Scientist: The standout residue at this site is a cysteine, the first in the Cys-x-x-Cys motif of our target, an HMA domain-containing protein from Actinomycetota.

The target sequence is: MSTSFVVEEAGCESCAALVRESLEPLGTVESVEIDEAADVSRVVLSGAVTEAEVGAALAEASEGVGHAYRVRPGSWSD

The starting design, an 85-residue minibinder, is: NLKEYSAKVPYEDKNGKPHKVTIKITHKSDSKKALALLANADSVFKKAAKEGASREEIRELAEELVEAIEESLAGEEVTITLDIN

The predicted pose of the binder on its target:
Amino acid sequence: MSTSFVVEEAGCESCAALVRESLEPLGTVESVEIDEAADVSRVVLSGAVTEAEVGAALAEASEGVGHAYRVRPGSWSD
Amino acid sequence: NLKEYSAKVPYEDKNGKPHKVTIKITHKSDSKKALALLANADSVFKKAAKEGASREEIRELAEELVEAIEESLAGEEVTITLDIN
Repeated sequence: MSTSFVVEEAGCESCAALVRESLEPLGTVESVEIDEAADVSRVVLSGAVTEAEVGAALAEASEGVGHAYRVRPGSWSD
Repeated sequence: NLKEYSAKVPYEDKNGKPHKVTIKITHKSDSKKALALLANADSVFKKAAKEGASREEIRELAEELVEAIEESLAGEEVTITLDIN
């Protein structure tokens, strides 16, 4: 089962790598596509995962990096 | 086996001339710490550019950020490159 969503404020290469690493404990990260112009990363993840779990992982990844990574409201699709 | 991480931020000086700041970290292994430092640098540069920082202000900021990154990564096998053009 694949889940897709958009992560806000994650349009840099380092941001995308941090997002990927923060989500790997939750499931298999199938892809992370950077959209620099929109300042987001588009993620496809497989595994039994909830939006709340992803949100918590992203909030943790945001600590001290000057970005507020979060799932874009309405982008979650499973 | 070297890993390369970079922060690349375009900006315009007060005369409208385009410039770019690049901070690059080459690290012997995967480093979440290096990634976090570069993500923070990206945020800092984007904010400064939005606020209309001059080329000289951006250069000073970049030099300060590189020094802080070097301190944070002291004891690790890294190379840090700064390019301002």

Colleague: That cysteine is Cys12, and the binder meets the site mainly through its first helix. The structures here are models, so every effect on binding is a prediction, not a measurement.

Scientist: The first candidate carries p.Ser6Val, p.Leu35Phe and p.Asn40Ile. Binder Ser6 hydrogen-bonds to target Glu13, Leu35 rests on target Ser14, Ala17 and Leu18, and Asn40 shares a backbone hydrogen bond with target Val65. Is it predicted to engage more strongly?

Colleague: No, less strongly. Phe35 additionally reaches target Glu21, but Val6 and Ile40 lose those hydrogen bonds, which extra hydrophobic bulk apparently cannot replace. The start remains the working design, on which each candidate is built.

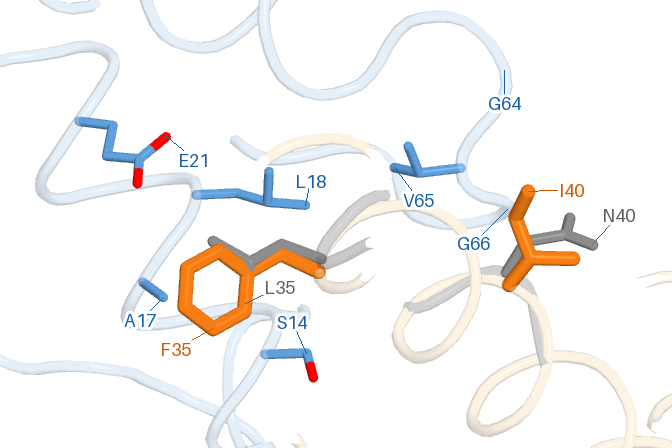
Changes p.Leu35Phe and p.Asn40Ile near target Leu18, Glu21 and Val65, with old side chains gray, new ones orange and target residues blue. Throughout, dashed lines are the polar contacts of just the one model drawn; only those that persist from model to model count as bonds in the text.

Scientist: Take p.Ser6Gly, p.Lys32Glu and p.Ala39Glu. Besides Ser6's bond, binder Lys32 leans on target Leu18, and Ala39's backbone hydrogen-bonds to target His67. How does this stack up against the working design?

Colleague: Far behind in predicted binding. No dependable pose emerges, so contacts cannot identify the culprit.

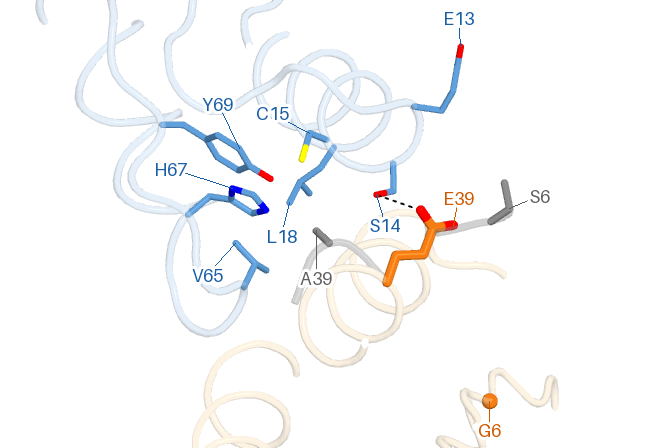
Changes p.Ala39Glu and p.Ser6Gly near target Glu13, Ser14 and His67.

Scientist: With p.Lys32Gly and p.Ala39Lys, at those same Leu18 and His67 contacts, should we expect to keep, gain or lose binding?

Colleague: Expect a large loss, with no reliable placement. A backbone hydrogen bond holds binder position 39 close to the target, so a long side chain may not fit.

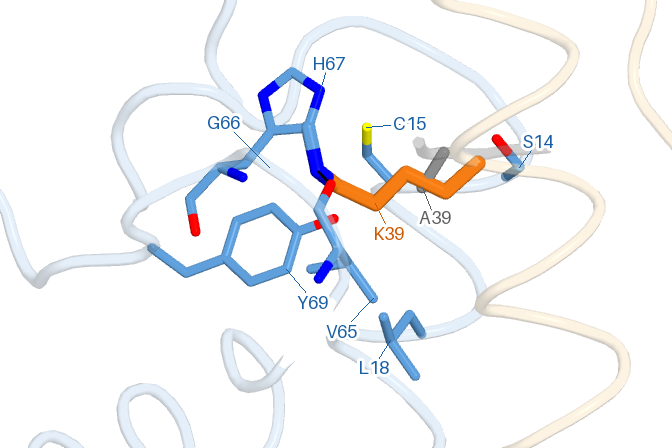
Change p.Ala39Lys near target Ser14, Cys15 and His67.

Scientist: Would p.Ser6Thr, p.Ala36Ser and p.Ala39Arg mature predicted affinity? Ser6 and Ala39 bond to target Glu13 and His67, while Ala36 only grazes target Leu18 and Val65.

Colleague: No, they erode it severely and leave the pose uncertain. Arginine is much the largest substitution, making crowding a plausible cause.

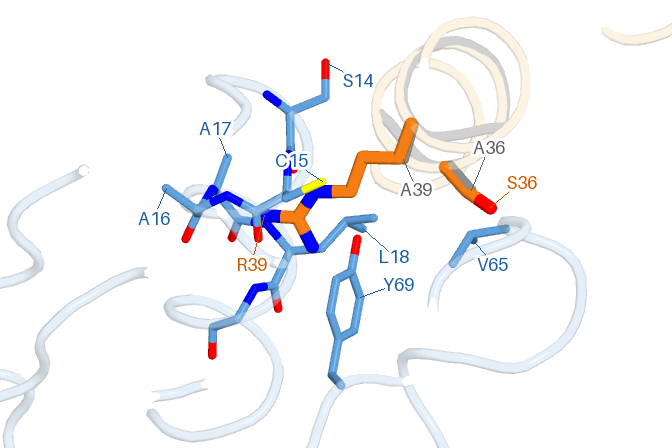
Changes p.Ala39Arg and p.Ala36Ser, overlaid on the working design's pose, near target Cys15, Leu18 and Val65.

Scientist: Consider p.Lys32Glu with p.Ser43Asp. Lys32 touches target Leu18; Ser43 lies against target Gly66 and His67, hydrogen-bonding to Gly66's backbone. Does the modelled grip tighten?

Colleague: No, it weakens. Glu32 sits near target Glu21, where like charges probably repel. Asp43 stays against the loop but loses the hydrogen bond.

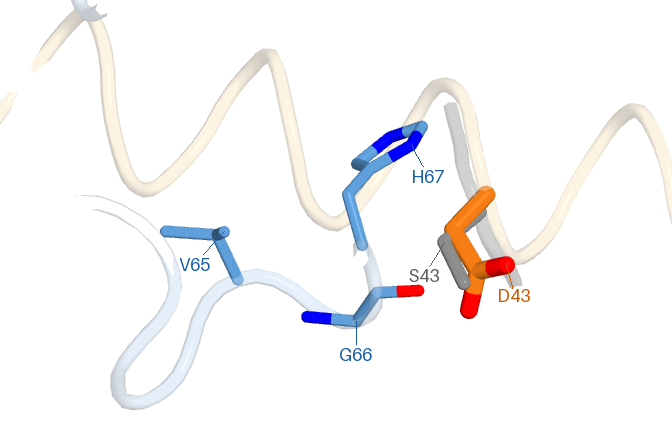
Change p.Ser43Asp beside target Val65, Gly66 and His67.

Scientist: How does p.Asp42Ser with p.Ser43Gly compare? Binder Asp42 touches target Cys12 and hydrogen-bonds to His67, next to Ser43's loop contact.

Colleague: It is predicted to trail badly, without a credible pose. Trimming both side chains may leave too little against that loop, and glycine can loosen a helix.

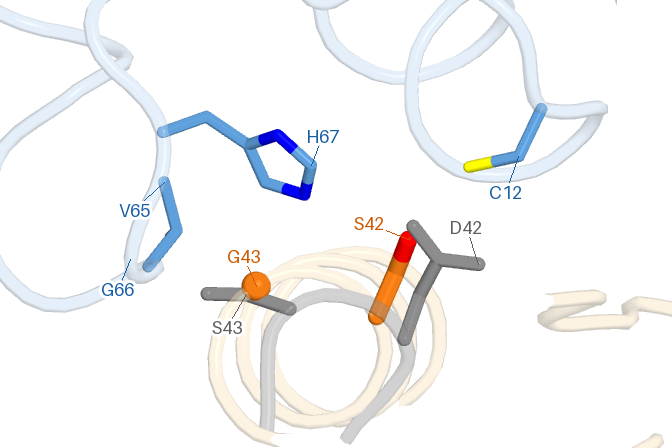
Changes p.Ser43Gly and p.Asp42Ser near target Cys12, Gly66 and His67.

Scientist: Now p.Ser43Asp with p.Lys46Gly. Ser43 bonds to target Gly66, and Lys46 forms a salt bridge with target Asp39. Is binding likely kept, gained or lost?

Colleague: Likely lost, by a wide margin, and the pose is unresolved. Asp43 could still dock when paired with Glu32, which casts suspicion on removing Lys46.

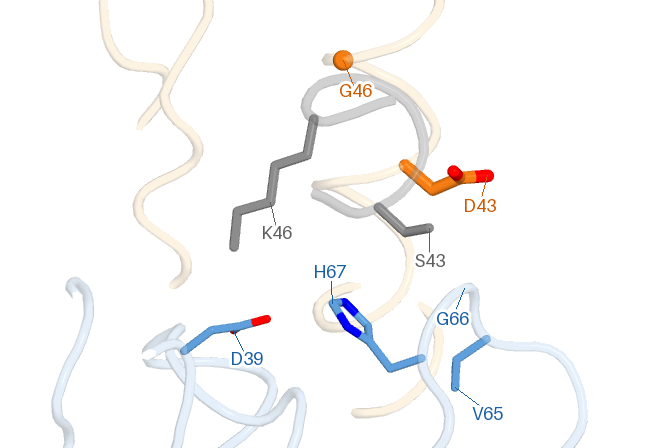
Changes p.Ser43Asp and p.Lys46Gly near target Asp39, Gly66 and His67.

Scientist: Do p.Ala36Leu and p.Ser43Ala count as affinity-maturing in the model? Ala36 brushes target Leu18 and Val65, and Ser43 has its Gly66 bond.

Colleague: No, predicted affinity stays about flat, so neither is kept. Leu36 settles onto Leu18 and Val65, and Ala43 still fits the loop. However, the Gly66 bond and binder Asn40's backbone bond to Val65 disappear, perhaps cancelling the better packing.

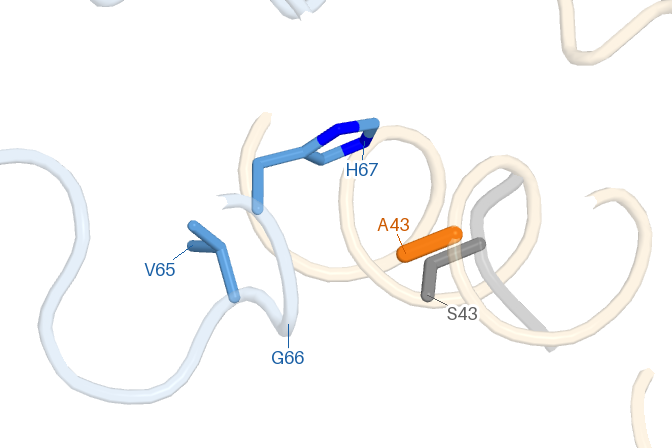
Change p.Ser43Ala beside target Gly66 and His67.

Scientist: Will p.Ser43Asp with p.Lys46Gln, again at the target's Gly66 and Asp39 contacts, give stronger predicted engagement?

Colleague: No, much weaker, with no trustworthy pose. Glutamine keeps length and polarity but lacks charge, suggesting that charge matters at binder position 46, at least alongside Asp43.

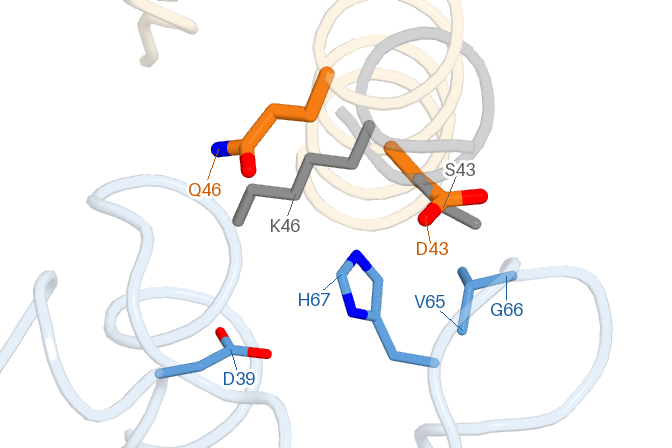
Changes p.Ser43Asp and p.Lys46Gln near target Asp39 and His67.

Scientist: Where do p.Lys32Leu, p.Ala39Gly and p.Asn40Ser land? The original residues meet target Leu18, His67 and Val65, respectively.

Colleague: Far behind in the predictions, with no settled pose. Crowding cannot explain glycine. Binder Ala39 may offer both a snug fit and helix stability, though the other changes could be responsible.

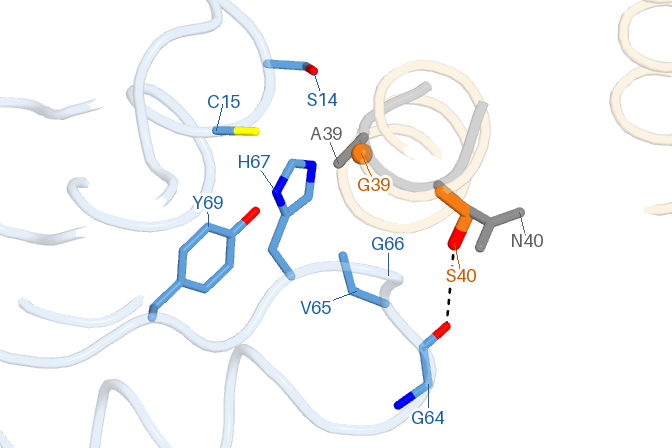
Changes p.Ala39Gly and p.Asn40Ser near target Ser14, Val65 and His67.

Scientist: What is expected of p.Asn40Arg with p.Asp42Asn: binding kept, gained or lost? Asn40 bonds to target Val65, and Asp42 to target His67.

Colleague: Some is likely lost. Arg40 still touches Val65 and Asn42 touches target Cys12, but both hydrogen bonds vanish. Contact alone seems insufficient along this loop.

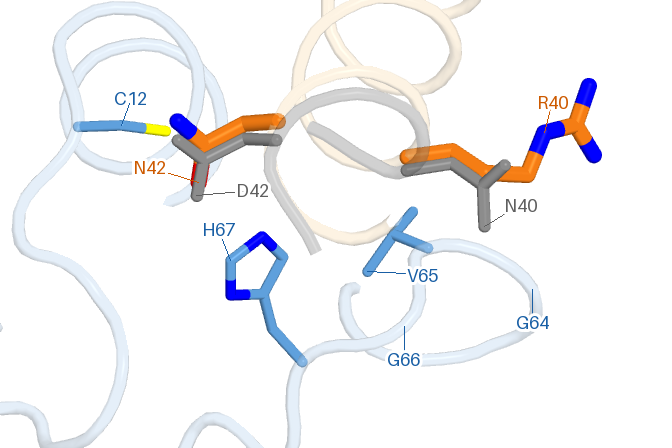
Changes p.Asn40Arg and p.Asp42Asn near target Cys12, Val65 and His67.

Scientist: Would p.Asn40Trp and p.Asp42Ile, replacing those same partners of Val65 and His67, mature computed affinity?

Colleague: No, it drops sharply, and no convincing pose forms. Bulky hydrophobic groups probably suit this polar stretch poorly.

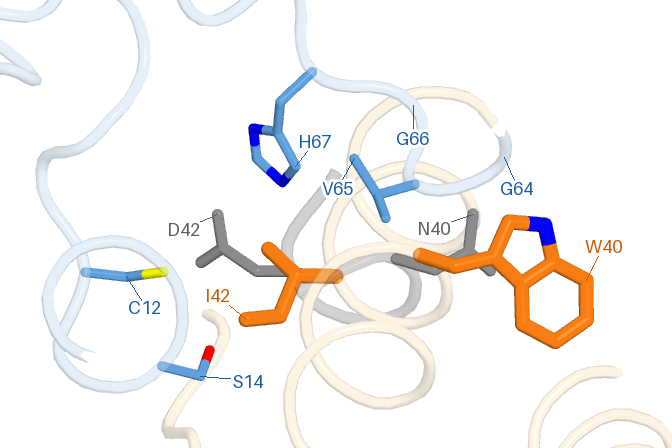
Changes p.Asn40Trp and p.Asp42Ile near target Cys12, Val65 and His67.

Scientist: Next come p.Ala7Asn, p.Pro10Arg and p.Ala36Arg. Ala7 and Pro10, on the binder's first strand, have no lasting target contact, and Ala36 skims target Leu18 and Val65. Is stronger engagement predicted?

Colleague: Yes, and this becomes the working design. Asn7 touches target Cys12 and hydrogen-bonds to Ser14, while Arg10 forms a salt bridge with target Glu36. Arg36 lies across Leu18 and Val65 and bonds to target Glu63's backbone. Each recruits an underused position, so credit cannot be divided.

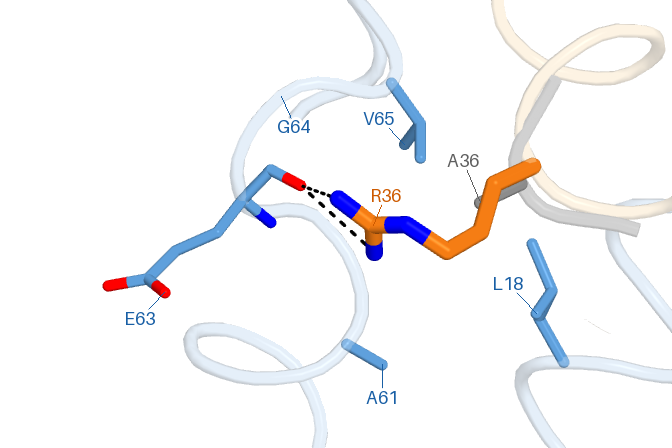
Change p.Ala36Arg near target Leu18, Glu63 and Val65.

Scientist: How do p.Arg10Asp, p.Ala39Leu and p.Lys46Leu measure up to that? Arg10 pairs with target Glu36, Ala39 meets target Val65 and His67, and Lys46 pairs with target Asp39.

Colleague: Far behind in predicted binding, with no clear pose. Neither replacement for the basic residues can pair with an acid, and leucine may crowd position 39.

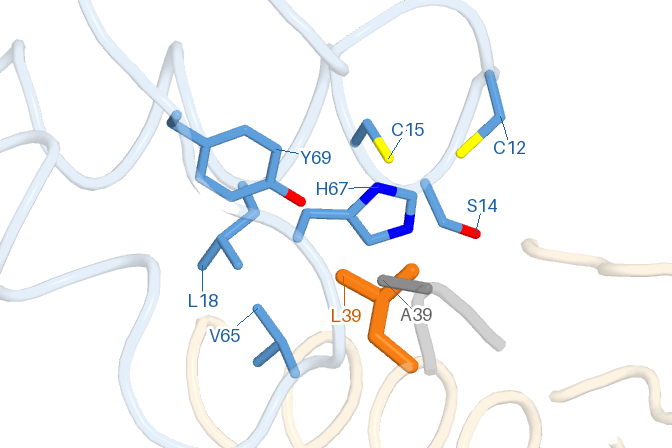
Change p.Ala39Leu near target Cys15, Val65 and His67.

Scientist: Are p.Leu35Ile, p.Ala39Lys and p.Asp42Glu likely to keep, gain or lose binding? Leu35 covers target Ser14, Ala17 and Leu18; Ala39 and Asp42 bond to target His67, with Asp42 also near Cys12 and the like-charged target Asp39.

Colleague: Likely to lose a great deal, and the placement is unreliable. The other changes are chemically conservative, so Lys39 is my suspect.

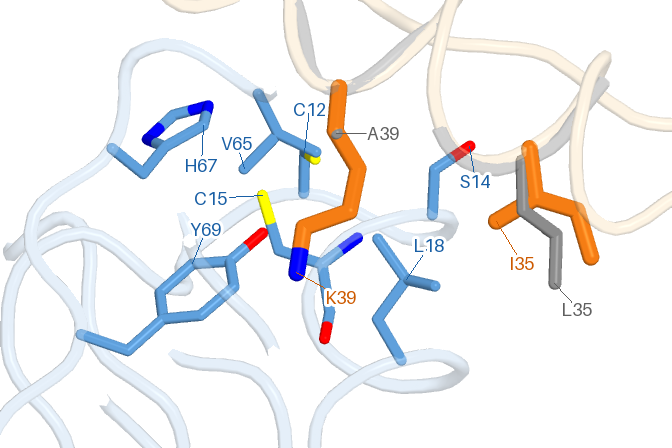
Changes p.Ala39Lys and p.Leu35Ile, overlaid on the working design's pose, near target Ser14, Leu18 and His67.

Scientist: Would the model call p.Lys32Arg with p.Ser43Ala affinity-maturing? In the working design, Lys32 forms a salt bridge with target Glu21, and Ser43 simply rests on target Gly66 and His67.

Colleague: Yes, predicted affinity improves, and both carry forward. Arg32 keeps the bridge, Ala43 keeps the packing, and binder Asn40 gains a hydrogen bond to target Val65's backbone. Serine was no longer bonding there, so helix-friendly alanine may cost nothing, though neither change is isolated.

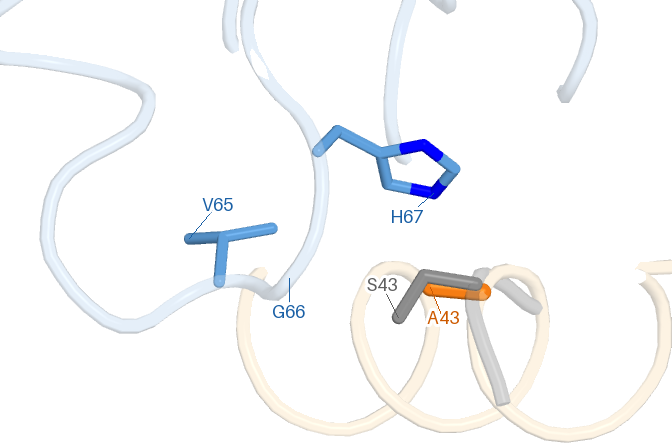
Change p.Ser43Ala against target Val65, Gly66 and His67.

Scientist: Will p.Arg10Lys and p.Ala39Arg strengthen modelled engagement? Arg10 pairs with target Glu36, and Ala39's backbone bonds to target His67.

Colleague: No, it weakens greatly, leaving the pose in doubt. Lysine preserves the charge at position 10, so suspicion again falls on replacing Ala39.

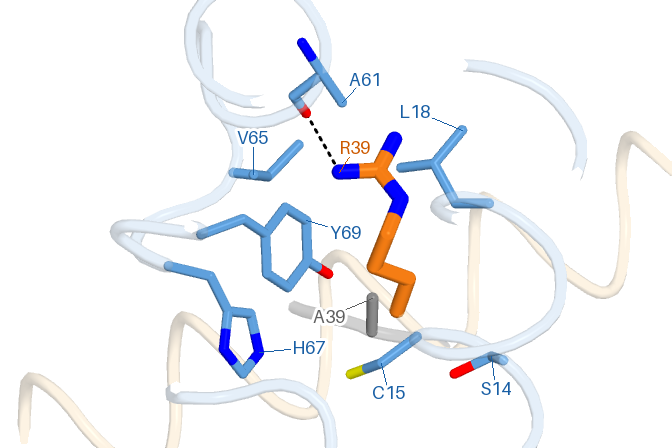
Change p.Ala39Arg near target Cys15, Val65 and His67.

Scientist: How does p.Tyr5Asn with p.Glu64Leu stack up? Neither binder residue touches the target consistently.

Colleague: Behind, by prediction. Asn5 just brushes target Glu13 and Ser14, and Leu64, on the binder's second helix, makes no regular contact. The contacts do not explain the drop.

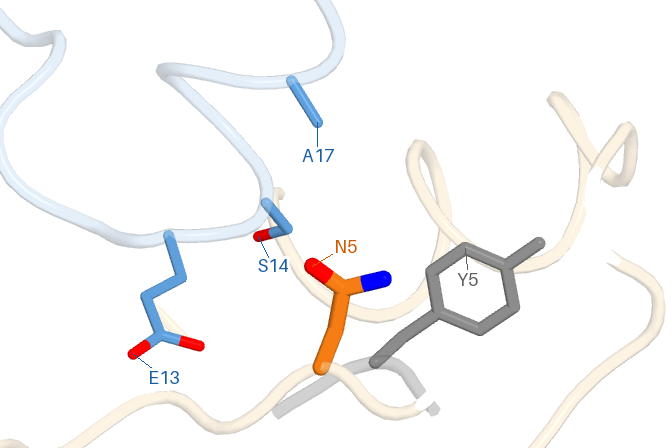
Change p.Tyr5Asn near target Glu13, Ser14 and Ala17.

Scientist: With p.Lys8Arg and p.Val66Ile, is binding expected to hold, rise or fall? Lys8 scarcely reaches target Glu36, and binder Val66 has no stable target contact.

Colleague: It is expected to rise, and both are kept. Arg8 lies against Glu36 and forms a salt bridge, while binder Lys46 gains packing on target Asp39. Ile66 stays out of contact, so arginine's reach is the likelier explanation, though an indirect contribution remains possible.

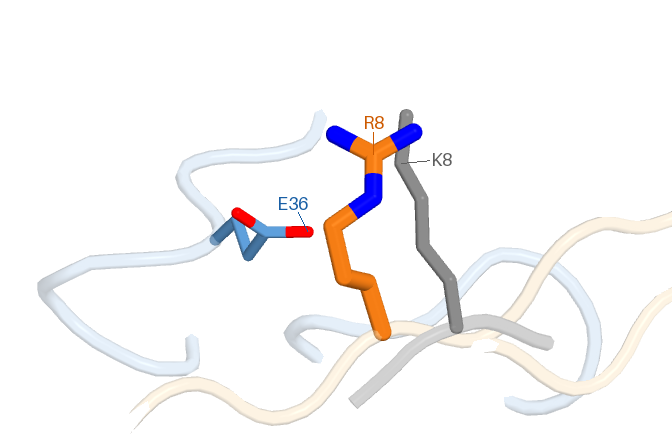
Change p.Lys8Arg beside target Glu36.

Scientist: Which design is best overall?

Colleague: That one, with a confidently modelled interface and far better predicted binding than the start. It carries p.Ala7Asn, p.Lys8Arg, p.Pro10Arg, p.Lys32Arg, p.Ala36Arg, p.Ser43Ala and p.Val66Ile.

Its sequence is: NLKEYSNRVRYEDKNGKPHKVTIKITHKSDSRKALRLLANADAVFKKAAKEGASREEIRELAEELIEAIEESLAGEEVTITLDIN

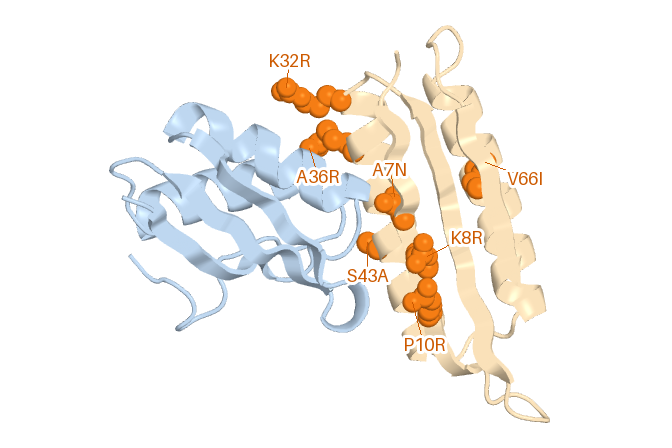
The whole final complex, with the target pale blue, the binder pale orange and side chains that differ from the start as orange spheres.

Scientist: So what does this target want from a binder?

Colleague: The predictions favor positive side chains facing its acids: binder Arg8 and Arg10 at target Glu36, Arg32 at Glu21, and Lys46 at Asp39. The target's hydrophobic patch suits binder Leu35 over Ala17 and Leu18, and the long stem of Arg36 over Leu18 and Val65.

Around the cysteine motif and neighboring loop, they favor compact hydrogen-bonding residues: binder Ser6 at target Glu13, Asn7 at Ser14, Asn40 at Val65, and Asp42 at His67. Alanine suits binder positions 39 and 43, where the helix backbone bonds to His67. Binder Tyr5, which ends up against target Glu13 and Ala17, also looks worth keeping.

They disfavor acids at binder positions 10, 32 and 43, bulky hydrophobic groups at 40 and 42, and removing the charge at 46. Every candidate replacing binder Ala39 is predicted to bind far worse. Since changes always come in groups, these preferences are inferences, with keeping that alanine the most consistently supported.